Shaping a helical minibinder against an ABM domain-containing protein

The starting design is an 80-residue minibinder that lays two helices and their connecting loop against a mostly helical face of its target, an ABM domain-containing protein.

Starting design: SGLREELRRLERYLEMNLRNSKNAYESVKEVKERFKEQFRSGRVRRDAAEDIIEEFEEDLEEILREKAELRRRLREVRAQ

Target: MSRFAPHLAPPYHAVIFTSLRRDGAPEDGYDAMAEEMAQRAARQPGYLGHESSRDADGFGITVSYWRDAEAVSGWKQEARHLLAQRLGRDRWYHHYVLRVACVERAYDGPEGR

Predicted structure:
Amino acid sequence: MSRFAPHLAPPYHAVIFTSLRRDGAPEDGYDAMAEEMAQRAARQPGYLGHESSRDADGFGITVSYWRDAEAVSGWKQEARHLLAQRLGRDRWYHHYVLRVACVERAYDGPEGR
Amino acid sequence: SGLREELRRLERYLEMNLRNSKNAYESVKEVKERFKEQFRSGRVRRDAAEDIIEEFEEDLEEILREKAELRRRLREVRAQ
Repeated sequence: MSRFAPHLAPPYHAVIFTSLRRDGAPEDGYDAMAEEMAQRAARQPGYLGHESSRDADGFGITVSYWRDAEAVSGWKQEARHLLAQRLGRDRWYHHYVLRVACVERAYDGPEGR
Repeated sequence: SGLREELRRLERYLEMNLRNSKNAYESVKEVKERFKEQFRSGRVRRDAAEDIIEEFEEDLEEILREKAELRRRLREVRAQ
């Protein structure tokens, strides 16, 4: 399975979650919640895919892709309660930033020579 | 635009928010139960599980209050 989201014809929306993870034991609940959030996002109307990576120091980026702003809004409302925002701020992350963007253009490469 | 048009817009807005609130309630309830299973299986330690479950329980109560208020407002709008 590719680590890349499917090729998508713009325009679409991206929700970009950049974070620095606290040091934590595997049993602190983070992995379980992250898996649950990913599964539920994938079932939301308007979900188009995601890409995610986290380095050994805990710095990570997850980008999820959404058909339109309404899909982003619906997901954000559900995610707000699922993550319980306070737990995200206090237990699992030193810091995080959420960005919402519209993707106007996208290009593949270098493959297809 | 008249008062009736604005009441119809408000009604649709309240209906949408009530639907979203119901969906959020069911989602939080399902995830709470899955977290109990994660604790029973040993994947999440007791103190972390207790904190997470307690916050979900508080959120479920908040969502119920939100739904009740949305229903009340919707009844008022529809009675106009």

Binder Val31, Phe35, Ile52 and Phe56 cover a hydrophobic patch formed by target Met33, Leu82, Leu87 and Trp92, with salt bridges around the edges. All structures and outcomes here come from computational prediction, with no laboratory measurement behind them. Each step changes the binder and is compared with the baseline, the best design so far.

In the first helix, binder Arg34 forms a salt bridge with target Glu36. What does p.Arg34Lys do? The variant ranks about the same, and the baseline stays. Lysine makes the same bridge, suggesting that either positive side chain serves.

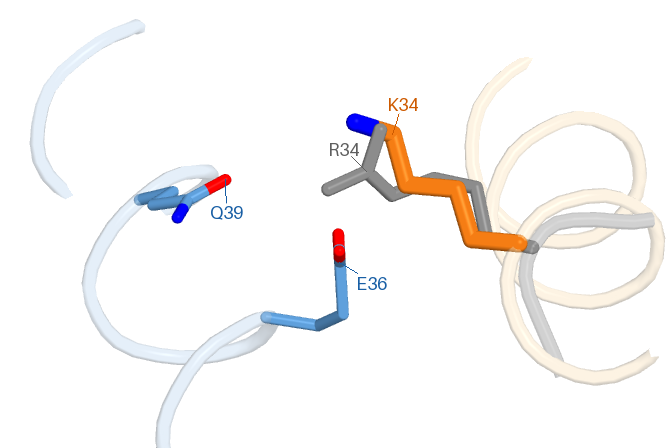
The p.Arg34Lys change near target Glu36 and Gln39, with the old side chain gray, the new one orange and target residues blue. In every panel, a dashed line is a polar contact in that particular model; the text counts only contacts that most of the models share.

Binder Glu30 pairs with target Arg40, while in the second helix Ala48 rests on target Asp28 and Ile52 on target Leu87 and Trp92. How do p.Glu30Asp, p.Ala48Leu and p.Ile52Val fare together? They are predicted to impair binding and are dropped. The binder cannot be placed reliably, so no contacts show which change is responsible.

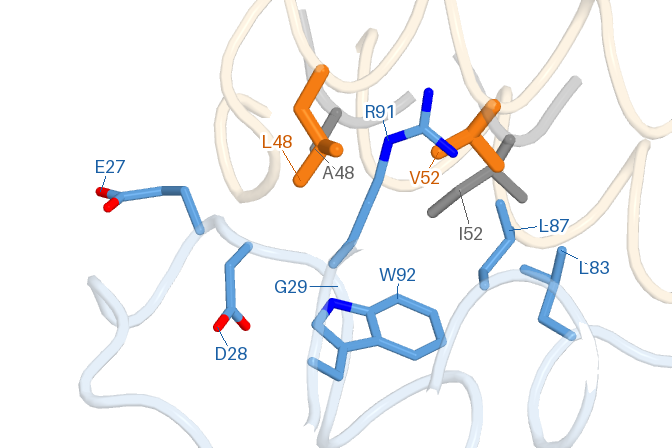
The p.Ile52Val and p.Ala48Leu changes near target Asp28, Leu87 and Trp92.

What if p.Ile52Val comes instead with p.Glu55Asp and p.Asp59Leu? Binder Glu55 bridges to target Arg86 and touches Leu87, and binder Asp59 grazes target His81. This combination ranks lower and is set aside, with no dependable bound structure. Trimming Ile52 may cost hydrophobic packing in both steps, but neither isolates it.

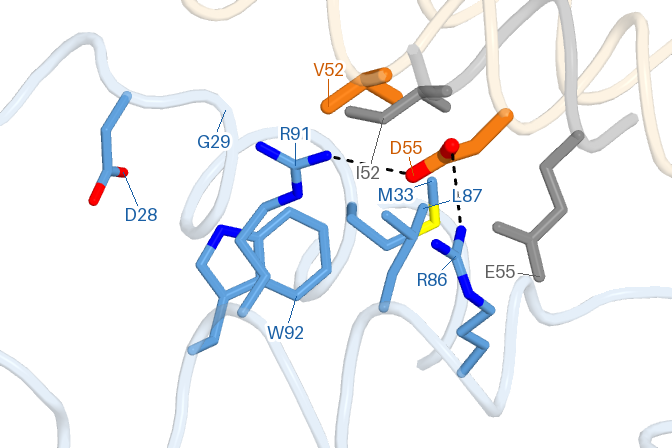
The p.Glu55Asp and p.Ile52Val changes near target Arg86, Leu87 and Trp92.

What follows when p.Glu30Asn removes the charge that pairs with target Arg40? Predicted affinity is essentially unchanged, and Glu30 stays. The binder shifts, and its Asn30 hydrogen-bonds to target Glu36, which may offset the lost bridge.

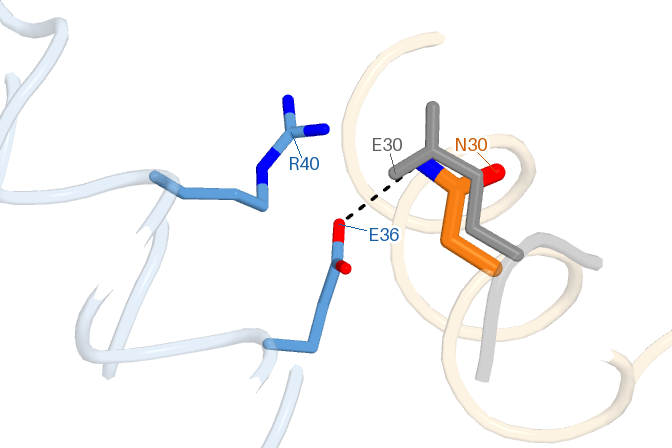
The p.Glu30Asn change near target Glu36 and Arg40, with the old binder laid onto the new pose.

Binder Val28, in the first helix, lightly brushes target His81 and Leu82. How does p.Val28Lys compare? It is disfavored by the calculation and is not kept. The bound arrangement is uncertain, but a long, charged side chain plausibly fits poorly beside the target's leucine.

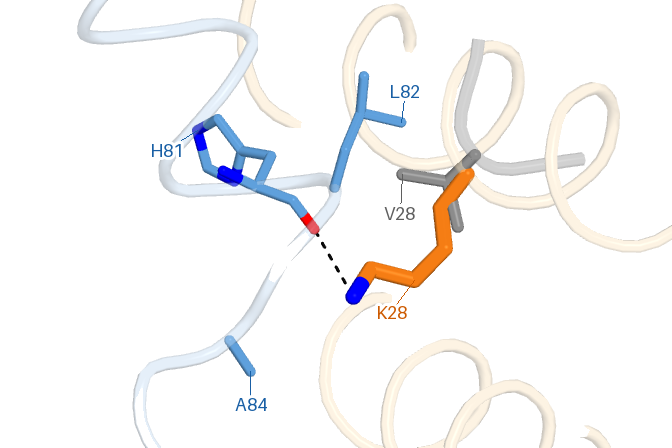
The p.Val28Lys change near target His81, Leu82 and Ala84.

What does p.Ala48Arg do where the binder's small methyl group meets target Asp28? Predicted affinity falls, so alanine remains. Although arginine could in principle pair with aspartate, no trustworthy complex emerges. Its bulk, or the positive charge of nearby target Arg91, may interfere.

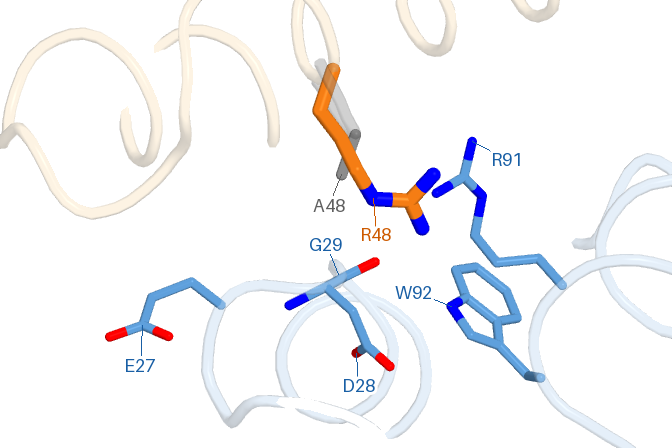
The p.Ala48Arg variant laid onto the earlier design's pose, near target Asp28, Arg91 and Trp92.

Binder Asp59 makes only glancing contact with target His81. What comes of p.Asp59Ser? The change is predicted to improve binding and enters the baseline. Ser59 hydrogen-bonds to the backbone of target His81, and binder Val28 settles against target Leu82. A likely reason is that a hydroxyl can donate a hydrogen bond, which neither a charged aspartate side chain nor leucine's can.

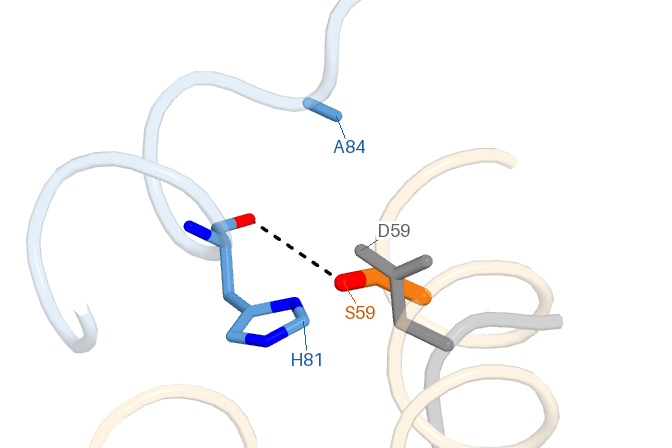
The p.Asp59Ser change near target His81 and Ala84.

In this baseline, binder Ser27 hydrogen-bonds to target Glu78, binder Glu30 pairs with target Arg40 and Arg43, and binder Glu58 with target Arg86. How do the aromatic changes p.Ser27Phe, p.Glu30Trp and p.Glu58Tyr fare? The variant ranks lower and is discarded. Its placement is unresolved, though lost polar partners and added bulk could both contribute.

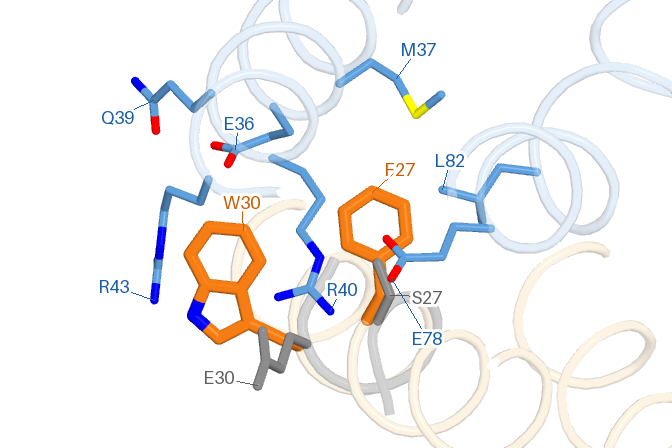
The p.Ser27Phe and p.Glu30Trp changes near target Arg40, Arg43 and Glu78.

What about p.Ser27Leu alone, replacing the hydroxyl that bonds to target Glu78? This design is predicted to bind more weakly, and serine is retained. There is no reliable structure to inspect, but leucine would presumably crowd the target's carboxylate without offering it a hydrogen bond.

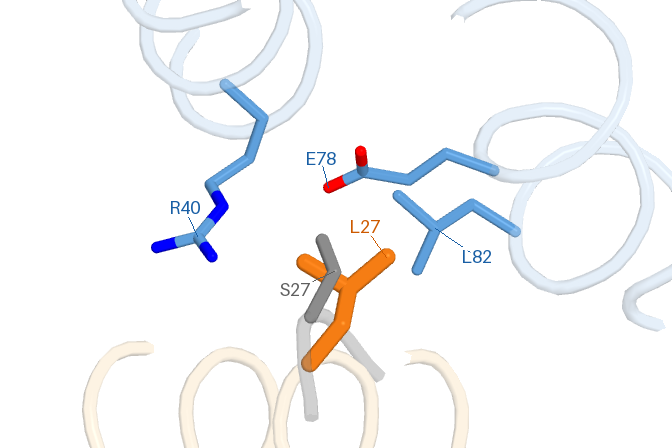
The p.Ser27Leu change near target Arg40, Glu78 and Leu82.

Earlier in the first helix, binder Asn20 lies against target Gly74 and Gln77. What is the effect of p.Asn20Val? Predicted affinity falls, leaving the baseline as it is. Val20 still touches target Gln77 but no longer Gly74, so a branched, nonpolar side chain may match this surface less well.

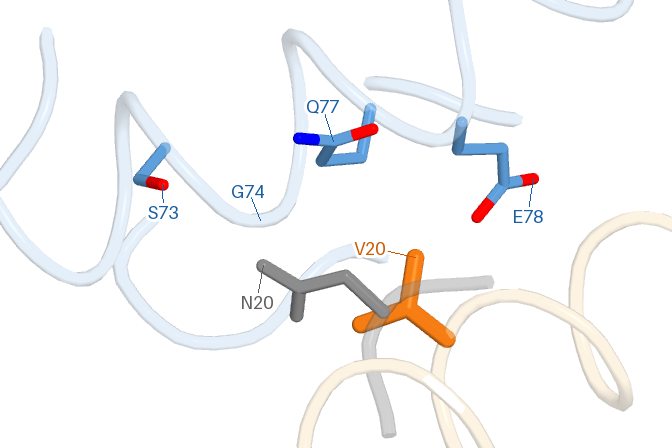
The p.Asn20Val change near target Gly74 and Gln77.

How does p.Ala48Lys behave in place of the alanine resting on target Asp28? It ranks lower and is not carried forward. Lys48 keeps that contact but lies close to the like charge of target Arg91, while binder Phe35 and Phe56 lose their packing with target Met33 and Leu82, respectively. Together with the arginine result, this suggests that long, positive side chains suit the position poorly.

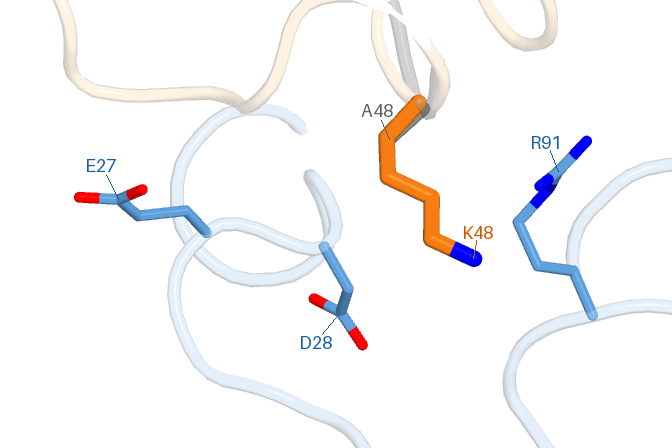
The p.Ala48Lys change near target Glu27, Asp28 and Arg91.

Near the end of the first helix, binder Gln38 touches target Ala32. What does p.Gln38Tyr do? Predicted affinity rises sharply, and the variant becomes the baseline. Tyr38 lies against both Ala32 and Glu36 of the target and hydrogen-bonds to Glu36. Elsewhere, binder Ala24 gains contact with target Glu78. The ring probably supplies a broad, rigid packing surface while its hydroxyl satisfies the acid.

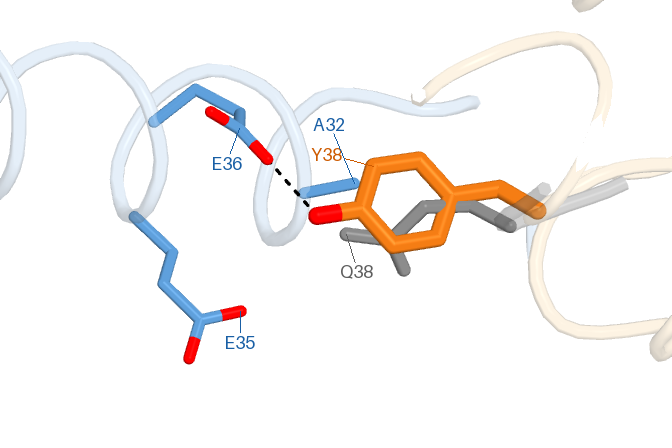
The p.Gln38Tyr change near target Ala32, Glu35 and Glu36.

Binder Asn17 skims target Gln77, binder Ser27 bonds to target Glu78, and binder Val28 sits against target His81 and Leu82. How do p.Asn17His, p.Ser27His and p.Val28Leu fare together? The set is disfavored by the calculation and is left behind. His17 gains a hydrogen bond to target Gln77 and the other two keep their partners, but binder Ser59 and Glu66 lose their hydrogen bonds to target His81. Larger side chains on one helix may disturb the other's fit, though no single change can be blamed.

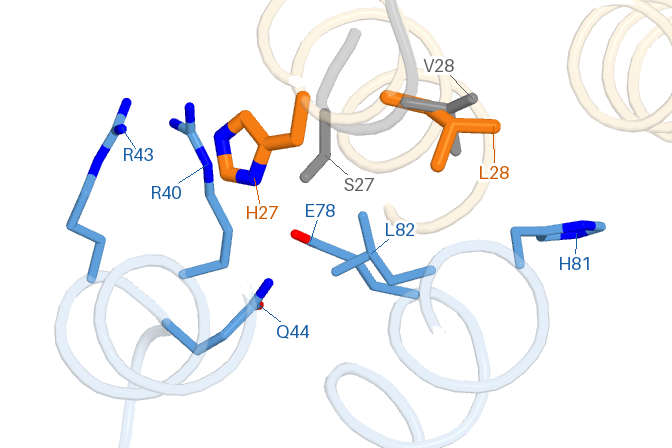
The p.Ser27His and p.Val28Leu changes near target Glu78, His81 and Leu82.

In the binder's loop, Arg45 bonds to the backbone of target Pro26 and Glu27 but lies near the like charge of target Arg91. Binder Asp51 bridges to that arginine, and binder Ile63 touches target His81. What follows from p.Arg45Ile, p.Asp51His and p.Ile63Leu? The variant ranks far lower, and the baseline holds. No well-defined complex is predicted. Losing the Asp51 bridge is one possible cause, but the three effects cannot be separated.

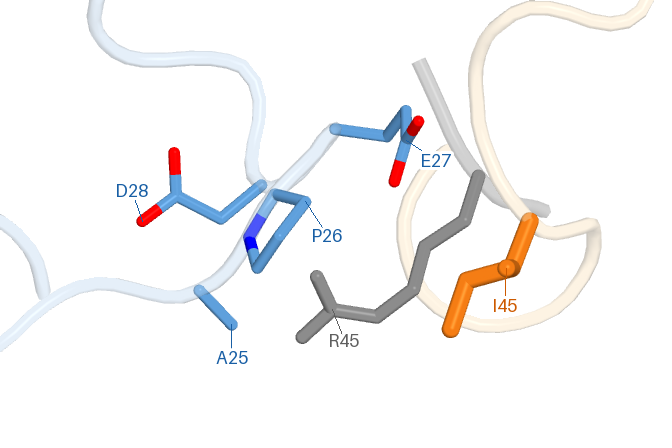
The p.Arg45Ile change near target Pro26, Glu27 and Asp28, with the variant laid onto the earlier design's pose.

What if that loop arginine is changed by p.Arg45Asn, alongside p.Glu55Ala and p.Phe56Leu? Binder Glu55 bridges to target Arg86 and touches Leu87, while binder Phe56 covers target Met33 and Leu82. This design is predicted to bind more tightly, and all three changes join the baseline. Asn45 keeps the backbone pairing with target Glu27 and also bonds to that backbone through its side chain. Ala55 retains the Leu87 contact, and Leu56 keeps the phenylalanine's partners. Relief of repulsion near target Arg91 may help, but the credit belongs to the set.

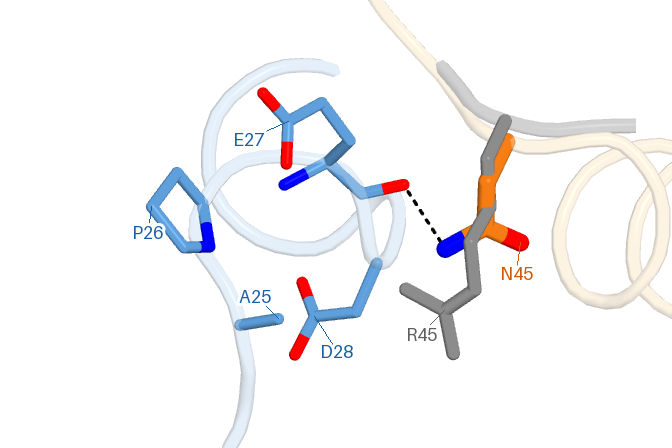
The p.Arg45Asn change near target Pro26, Glu27 and Asp28.

Farther along the second helix, binder Glu62 pairs with target Arg80 and leans on His81. What does p.Glu62Ala do? Predicted affinity holds about level, and the baseline keeps glutamate. Ala62 loses the bridge and scarcely reaches target His81, so these contacts appear dispensable.

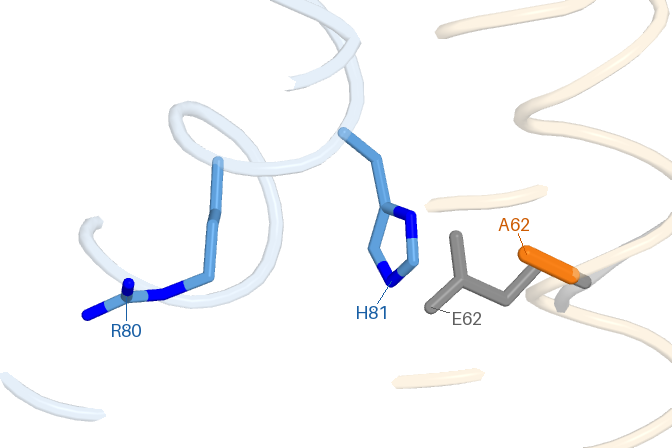
The p.Glu62Ala change near target Arg80 and His81.

How does p.Glu62Ala fare with p.Asp47Glu and p.Glu58Asp? Binder Asp47 only just reaches target Arg91, while binder Glu58 bridges to target Arg86. The variant ranks about the same and is not adopted. Glu47 gains a bridge to target Arg91, whereas Asp58 has no consistent partner and Ala62 again just grazes target His81. Gains and losses may cancel, or these bridges may each matter little.

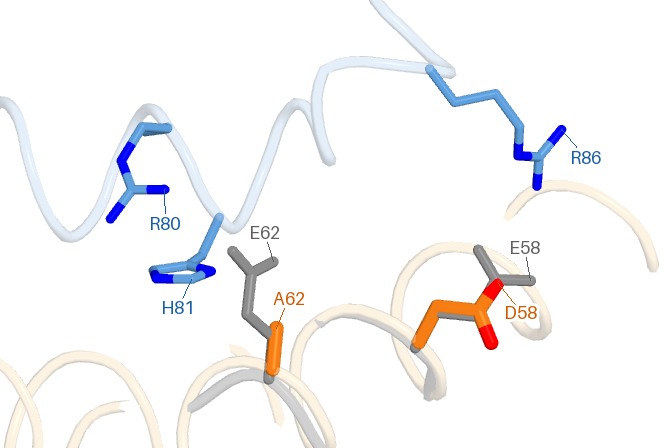
The p.Glu62Ala and p.Glu58Asp changes near target Arg80, His81 and Arg86.

The best design overall carries p.Gln38Tyr, p.Arg45Asn, p.Glu55Ala, p.Phe56Leu and p.Asp59Ser. It ranks far higher than the start, and its interface is predicted with confidence.

Final design: SGLREELRRLERYLEMNLRNSKNAYESVKEVKERFKEYFRSGRVNRDAAEDIIEALEESLEEILREKAELRRRLREVRAQ

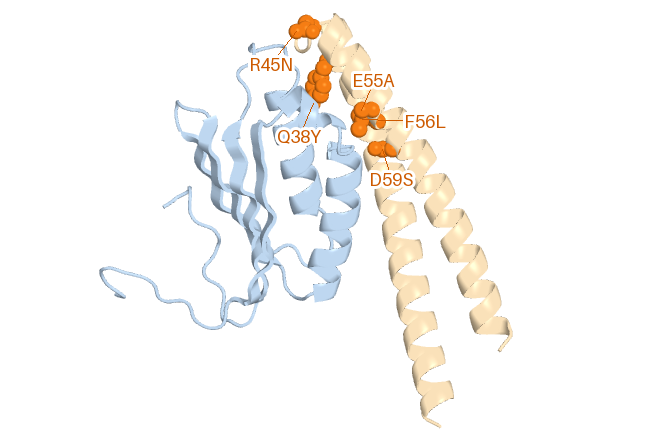
The whole final complex, with the target pale blue, the binder pale orange and side chains that differ from the start as orange spheres.

Against this target, the predictions favor a hydrophobic center, with binder Val28, Val31, Phe35, Ile52 and Leu56 covering target Met33, Leu82, Leu87 and Trp92. Around it they favor well-placed hydrogen bonds: above all from tyrosine at binder position 38 to target Glu36, and also from serines at 59 and 27 to the target's His81 backbone and Glu78. Asparagine at 45, following the backbone of target Glu27, is favored in company with alanine at 55 and leucine at 56. Binder positions 20 and 48 do best as asparagine and alanine among the residues tried.

The salt bridges at binder positions 30 and 62 can each be given up at little predicted cost, and position 34 accepts lysine, while Asp51 may be worth preserving opposite target Arg91. The predictions argue against lysine at 28, long positive side chains at 48, and nonpolar replacements at 20 or 27.